The binder, a 118-residue nanobody, covers a mostly helical surface of a helix-turn-helix DNA binding domain protein from Caudoviricetes. The site spans two helical stretches near the N-terminus and the loop leading into the second, with charged side chains set among small hydrophobic ones.

Target sequence: MTSRETVEAAEKAWQTARFIDDRLGQPDPNRLRMWVDMFSRTNVHPDEAVEAVKAWYAVGGRDRVIQPGDICAGVRDLRRAAIERDHAASLAAQPAVTTDPQLGIPIAGADGEPIWPAYDVDDAGNYTCDTCHAEPDQACVNLATNMTRKIPCASRLLKARRAAKHT

Starting binder sequence: EVQLQASGGGLVQPGGSLRLSCAASGITGPIALLSWYRQAPGKQREVVATITSTGLTVYQDSVEGRFTISRDMAKNTVYLQMNSLKPEDTAVYFCNAMVIGDGPEDYWGQGTQVTVSS

Folding the sequences together gives this model.
């Protein structure tokens, strides 16, 4: 995800931690850089970062200041829990025979809530889409239905793949 | 091709002021952090100031209150206003851009010499 969103995640996470933990002051340039660096590697979104900070401190008995690795680990846990809840809900709601009309549609064309890990492939969310013109940090849109797409348009994925090969 | 060109260094008396500038060109993708670093003879390079893509500024303790980092988004240029200069500020100053693509990448400019001497 983009430089702008990653920076926002680091800033919001630091602010949230500072409100909870009196040992944190204003960030210095080295620590800010490290948080941005580490968050960029796992494509941490601002809301995820804030939730991970809150979850980490909610445990109680913390005798140290939160580190960016704790936040990245917490974000991975939040993502895993969300996937597990969605899977369990799908199984619980499923009759013996599914009639979900979207099961016969390739995932590449499916409308719905964005699957953000799909937008993280080669940082595809950091590029404008040549098909639907989504800006960085925005989900792709199916122009025929005017609904968000679960995964990026093929042109956006290809653009990101080409950029990845040049680094 | 990425290019960062720093300028504005020079010789100044203690208590004086200098304004450094760094023009960036050829960078693909949004710049996450723009920073000024300095390196004094025999010392490691250290960051003195950073400005983020959202406009947040952060400073090393030794320069806070004396140095101001700013940027001109239209010119893709970052500045460092250095006031109340001290002999210990003598160093080569470098600009740096951090861009997030397939991971974080750093681009460095050529340095500009700042000398504070009576």
């Amino acid at each position: 995800m983009t430089s702008r969103e990653t920076v926002e995640a680091a800033e919001k996470a630091w602010q949230t931690a500072r409100f909870i933990d009196d040992r944190l002051g204003q960030p210095d340039p080295n620590r800010l850089r490290m948080w941005v660096d580490m968050f960029s590697r796992t494509n941490v979104h601002p809301d995820e970062a804030v939730e991970a900070v809150k979850a980490w401190y909610a445990v109680g008995g913390r005798d140290r200041v939160i580190q960016p690795g704790d936040i990245c680990a917490g974000v991975r846990d939040l993502r895993r829990a969300a996937i597990e809840r969605d899977h369990a809900a799908s199984l619980a709601a499923q009759p013996a025979v599914t009639t979900d009309p979207q099961l016969g549609i390739p995932i590449a064309g499916a409308d719905g809530e964005p699957i953000w890990p799909a937008y993280d492939v080669d940082d595809a969310g950091n590029y404008t889409c040549d098909t639907c013109h989504a800006e960085p940090d925005q989900a792709c849109v199916n122009l025929a239905t005017n609904m968000t797409r679960k995964i990026p348009c093929a042109s956006r994925l290809l653009k990101a793949r080409r950029a990845a090969k040049h680094t | 091709e990425v290019q960062l060109q720093a300028s504005g260094g020079g010789l100044v008396q203690p208590g004086g002021s200098l304004r450094l500038s760094c023009a960036a060109s050829g960078i693909t993708g949004p710049i996450a952090l723009l920073s000024w670093y300095r390196q004094a003879p025999g010392k490691q390079r250290e960051v003195v100031a950073t400005i983020t893509s959202t406009g947040l500024t952060v400073y090393q303790d030794s320069v806070e209150g004396r140095f101001t980092i700013s940027r001109d988004m239209a010119k893709n240029t970052v500045y460092l206003q250095m006031n109340s200069l001290k002999p210990e500020d003598t160093a080569v100053y470098f600009c740096n851009a951090m861009v997030i693509g397939d991971g974080p990448e750093d681009y460095w400019g050529q340095g500009t010499q700042v000398t504070v001497s009576s």

Numbering is sequential along each chain and follows no antibody scheme. All structures and binding effects here are computed predictions, not measurements.

At the start, the binder's CDR2 meets the first helix, where Thr52 and Thr54 hydrogen-bond to target Glu11, and its Val47 and Val58 cover the target loop. On the second helix, target Arg33 is surrounded by binder Leu33, Asn96, Met98 and Asp106, the last forming a salt bridge. Binder Ile100 reaches both helices. This design is the current lead until a variant outperforms it.

P104V in the binder, compared with the current lead, produces equivalent predicted binding. Pro104 in CDR3 rests against target Asp37 and Arg41, whereas valine only grazes Asp37 and Ser40. Binder Ala32 also loses its contact with target Ser3, and Ile100 its backbone hydrogen bond there. These losses appear to cost little, and proline stays.

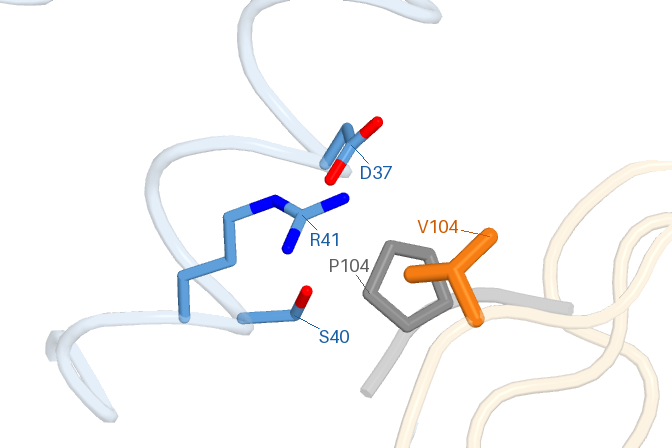
P104V near target Asp37, Ser40 and Arg41, with the old side chain gray, the new one orange and target residues blue. Dashes in these pictures mark polar contacts in a single prediction; the discussion ignores those that don't recur across predictions.

With S35D+Y59K, the binder is predicted to grip the target worse. Asp35 in CDR1 turns a glancing contact with target Arg33 into a salt bridge, while position 59 in CDR2 still only brushes target Pro29. Elsewhere, contacts with target Ser3 and Pro27 drop away and one with Val7 appears. The salt bridge may not repay the cost of partly burying a charge, but neither substitution is tested alone, and both are discarded.

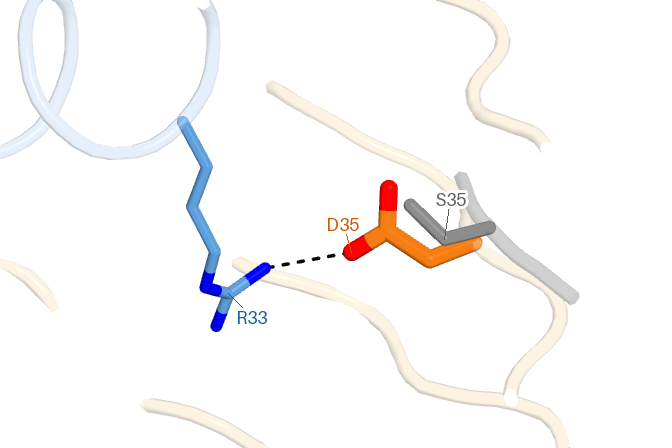
S35D beside target Arg33.

Swapping in D102L is expected to leave the nanobody an equally good binder. Neither aspartate nor leucine at this CDR3 position holds a steady contact with the target, which probably explains why removing the charge matters so little. Binder Ala32 slips off target Ser3, and the current lead stands.

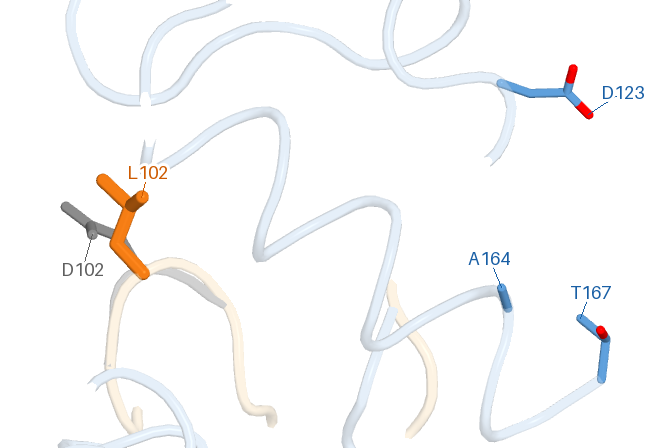
D102L, shown with target Asp123, Ala164 and Thr167.

S53N on the binder: predicted binding is up against the current lead. Ser53 in CDR2 only skims the start of the first helix. The longer asparagine hydrogen-bonds to target Ser3, lies against Arg4 and makes a backbone hydrogen bond with it, while binder Thr54 gains contact with target Val7. This closer fit seems to outweigh the loss of the backbone hydrogen bonds from binder Pro30 and Ile100 to target Ser3. S53N is carried forward.

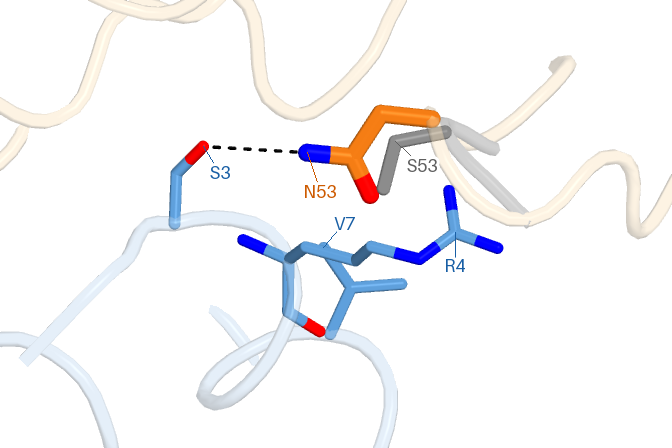
S53N beside target Ser3, Arg4 and Val7.

Carrying N53A, the binder forms a modelled interaction that matches that of the current lead. Alanine gives up the hydrogen bond to target Ser3 but keeps both the packing and the backbone bond with Arg4, and binder Pro30 regains its backbone bond to Ser3. The fit against Arg4 may therefore matter more than the amide itself. Asn53 stays.

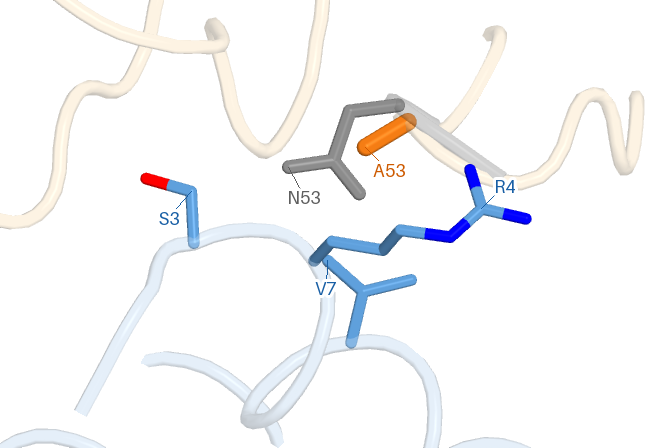
N53A beside target Ser3, Arg4 and Val7.

N53S+P104T, compared with the current lead, produces looser predicted binding. Serine retains the backbone bond with target Arg4 but loses the packing there and the bond to Ser3. Thr104 gains a hydrogen bond to target Asp37 and lets go of Arg41. Undoing S53N could account for the decline, so the effect of threonine remains unclear. Neither is kept.

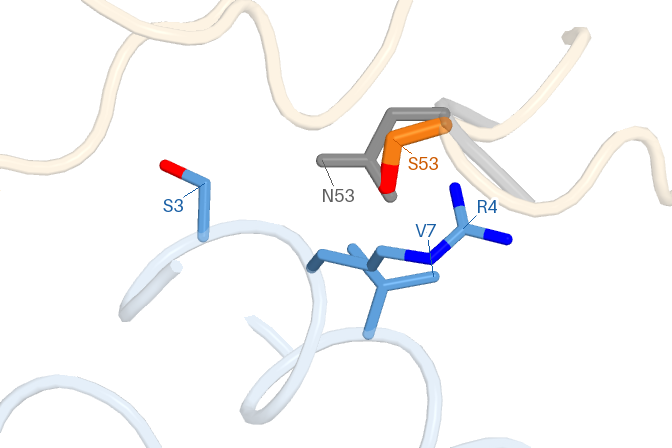
N53S beside target Ser3, Arg4 and Val7.

With P104F, the binder grips the target worse in the model. The aromatic ring keeps contact with target Asp37 but lies against Arg33 in place of Arg41, and binder Ile100 comes away from target Ser3. Since valine is tolerated here, the larger ring may be disturbing how CDR3 sits. Proline is retained.

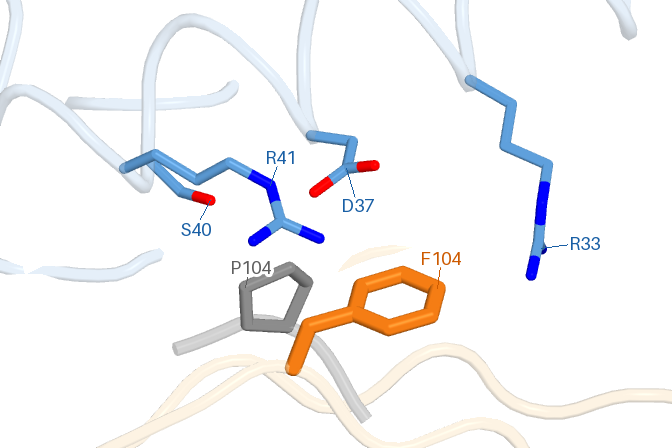
P104F among target Arg33, Asp37, Ser40 and Arg41.

Swapping in L33Q is predicted to leave the nanobody a far weaker binder. Its Leu33, in CDR1, presses against target Arg33, while glutamine makes only faint contact with that residue and Val36. The hydrogen bond from binder Asn96 to the arginine also disappears. Leucine probably gives the arginine's aliphatic stem a nonpolar support that a polar amide cannot supply, and it stays.

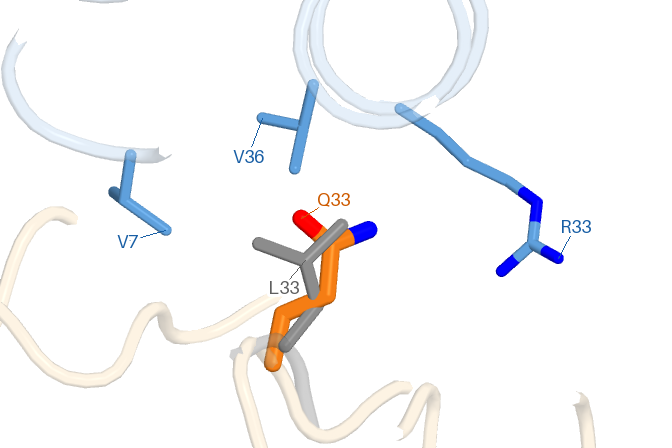
L33Q near target Val7, Arg33 and Val36.

A32S+T52I on the binder: computed binding is sharply down against the current lead. Beforehand, Ala32 in CDR1 lightly touches target Ser3 and Val7, and Thr52 sits against Val7 while hydrogen-bonding to Glu11. The variant cannot be placed reliably on the target, so its contacts are unknown. Isoleucine lacks the hydroxyl needed for the Glu11 bond, a plausible cause, though A32S may contribute. Both are dropped.

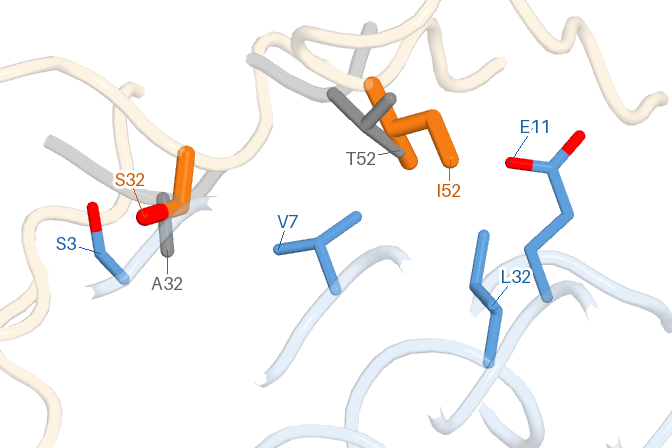
A32S+T52I, shown with target Ser3, Val7, Glu11 and Leu32.

Carrying I100V, the binder forms a predicted interaction weaker than that of the current lead. Ile100 in CDR3 spans target Ser3, Thr6 and Ser40. Valine, one carbon smaller, no longer reaches Thr6, and the restored backbone bond from binder Pro30 to target Ser3 apparently does not compensate. Isoleucine seems to fill the space between the helices better and is kept.

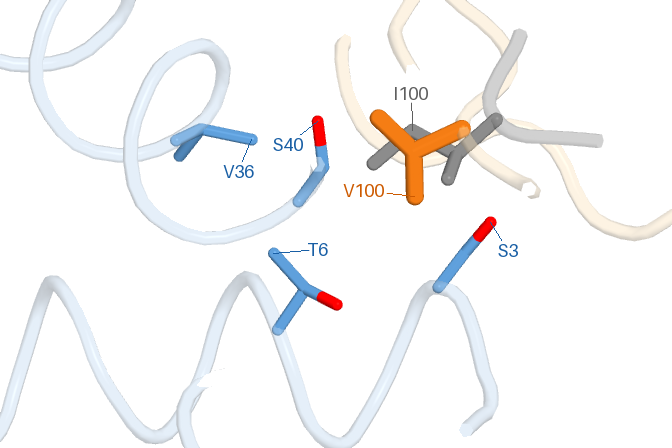
I100V among target Ser3, Thr6, Val36 and Ser40.

T57P+M98F, compared with the current lead, produces tighter predicted binding. Phe98 in CDR3 lies against target Arg33 and Asp37 as methionine does, but the Val36 contact goes, as does the bond from binder Asn96 to Arg33. Position 57 in CDR2 has no lasting target contact before or after. The contacts alone do not explain the gain. The ring might form a cation–π interaction with the arginine, or proline might stiffen CDR2. The substitutions are carried forward together.

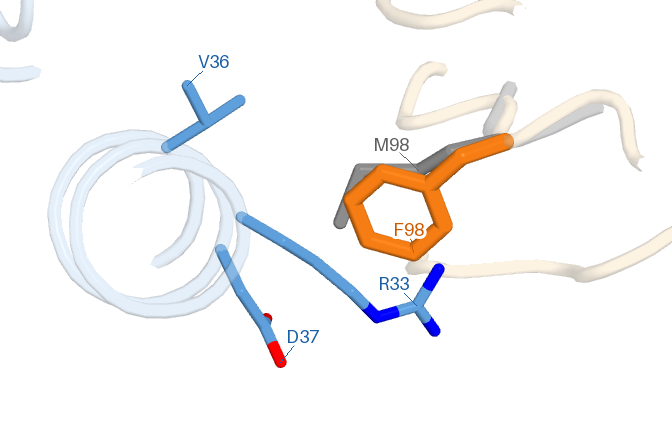
M98F beside target Arg33, Val36 and Asp37.

With G29S+P104V, the binder is expected to grip the target about the same. Position 29 in CDR1 makes no stable contact as either glycine or serine. Val104 keeps target Asp37 but loses Arg41, and binder Pro30 loses its packing against target Ser3. Valine again looks tolerable at 104, and the current lead is unchanged.

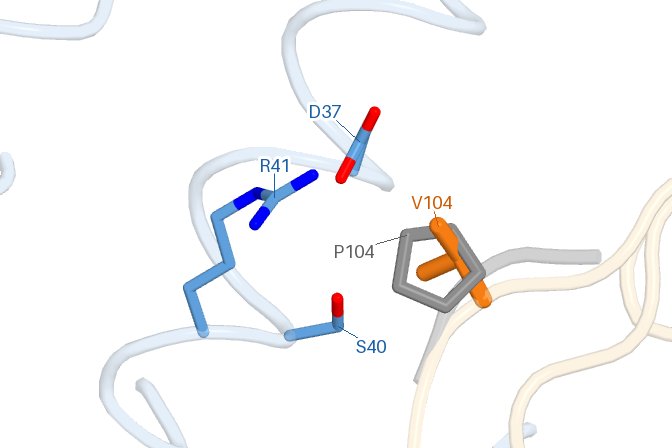
P104V near target Asp37, Ser40 and Arg41.

Swapping in T54V+F98H leaves the nanobody a weaker binder by prediction. Valine resembles threonine in shape but has no hydroxyl, and it keeps only target Arg4, losing Val7 and Glu11. Binder Thr52 loses its own hydrogen bond to Glu11 as well. His98 stays against target Arg33 and hydrogen-bonds to Asp37, while binder Tyr37 gains a bond to Arg33. Losing the Glu11 bonds plausibly outweighs these additions, although the two effects cannot be separated. Neither substitution is kept.

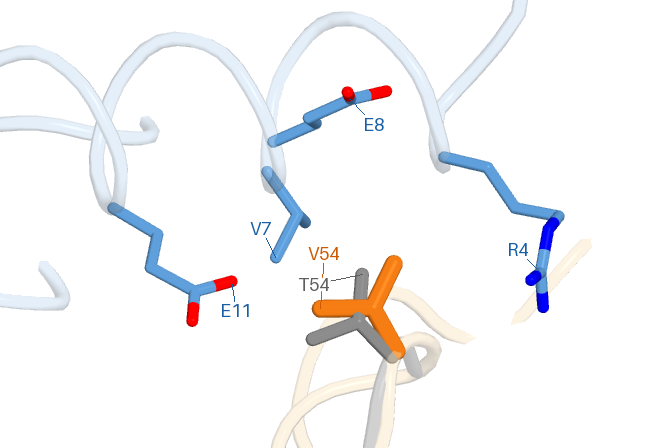
T54V near target Arg4, Val7, Glu8 and Glu11.

Y59M on the binder: predicted binding is flat against the current lead. Tyr59 just reaches target Asp28 and Pro29, and methionine brushes only Pro29. The aromatic ring appears to contribute little at this edge of the site. With nothing gained, tyrosine remains.

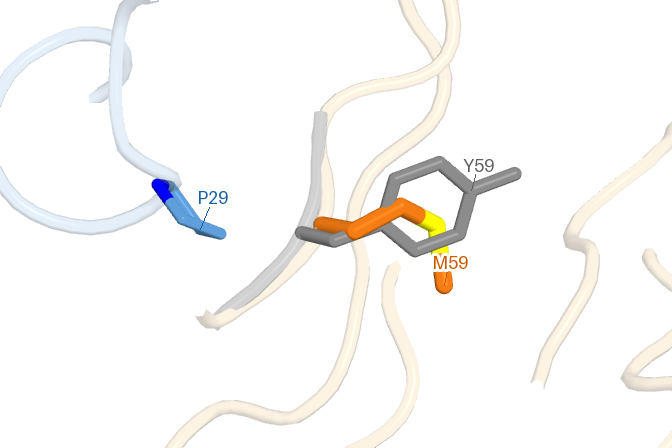
Y59M beside target Pro29.

Carrying V58Y, the binder forms a computed interaction that matches that of the current lead. Val58 in CDR2 nestles against target Pro27, Pro29 and Leu32. Tyrosine gives up Pro29 and extends to touch and hydrogen-bond with Glu11, while binder Thr54 loses contact with target Arg4. The gains and losses seem to cancel, so valine stays.

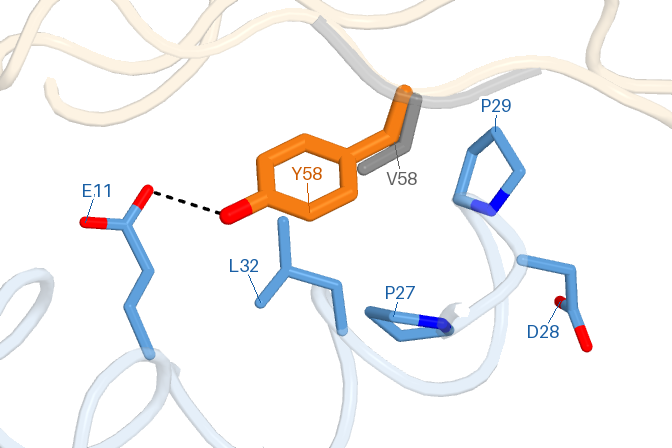
V58Y among target Glu11, Pro27, Asp28, Pro29 and Leu32.

The best design overall carries S53N+T57P+M98F. It is predicted to bind better than the starting nanobody, and its interface is modelled with confidence.

Final binder sequence: EVQLQASGGGLVQPGGSLRLSCAASGITGPIALLSWYRQAPGKQREVVATITNTGLPVYQDSVEGRFTISRDMAKNTVYLQMNSLKPEDTAVYFCNAFVIGDGPEDYWGQGTQVTVSS

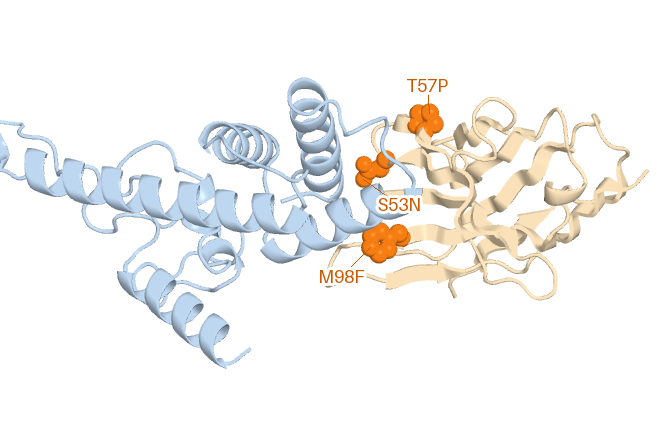
The whole final complex, with the target pale blue, the binder pale orange and the side chains changed by S53N+T57P+M98F as orange spheres.

The predictions favor a binder that meets the first helix with compact polar side chains. Its Thr52 and Thr54 supply hydroxyls for target Glu11 and nonpolar contact for Val7. Binder position 53 does best when it fits against target Arg4, as asparagine and alanine both do. Around target Arg33 on the second helix, the preference is for hydrophobic support from binder Leu33 and Phe98, the latter favored in combination with Pro57, alongside the Asp106 salt bridge, which no variant replaces. Binder Ile100 links the helices, valine or tyrosine at 58 covers the target loop, and compact proline or valine suits 104.

The predictions argue against glutamine at binder position 33, a shorter side chain at 100 and a bulky ring at 104. Less certainly, since the evidence comes from paired substitutions, they also argue against removing the hydroxyls at 52 and 54. Peripheral changes such as Y59M and D102L offer no predicted gain, and an added hydrogen bond or salt bridge is no assurance of one when existing contacts are lost along with it.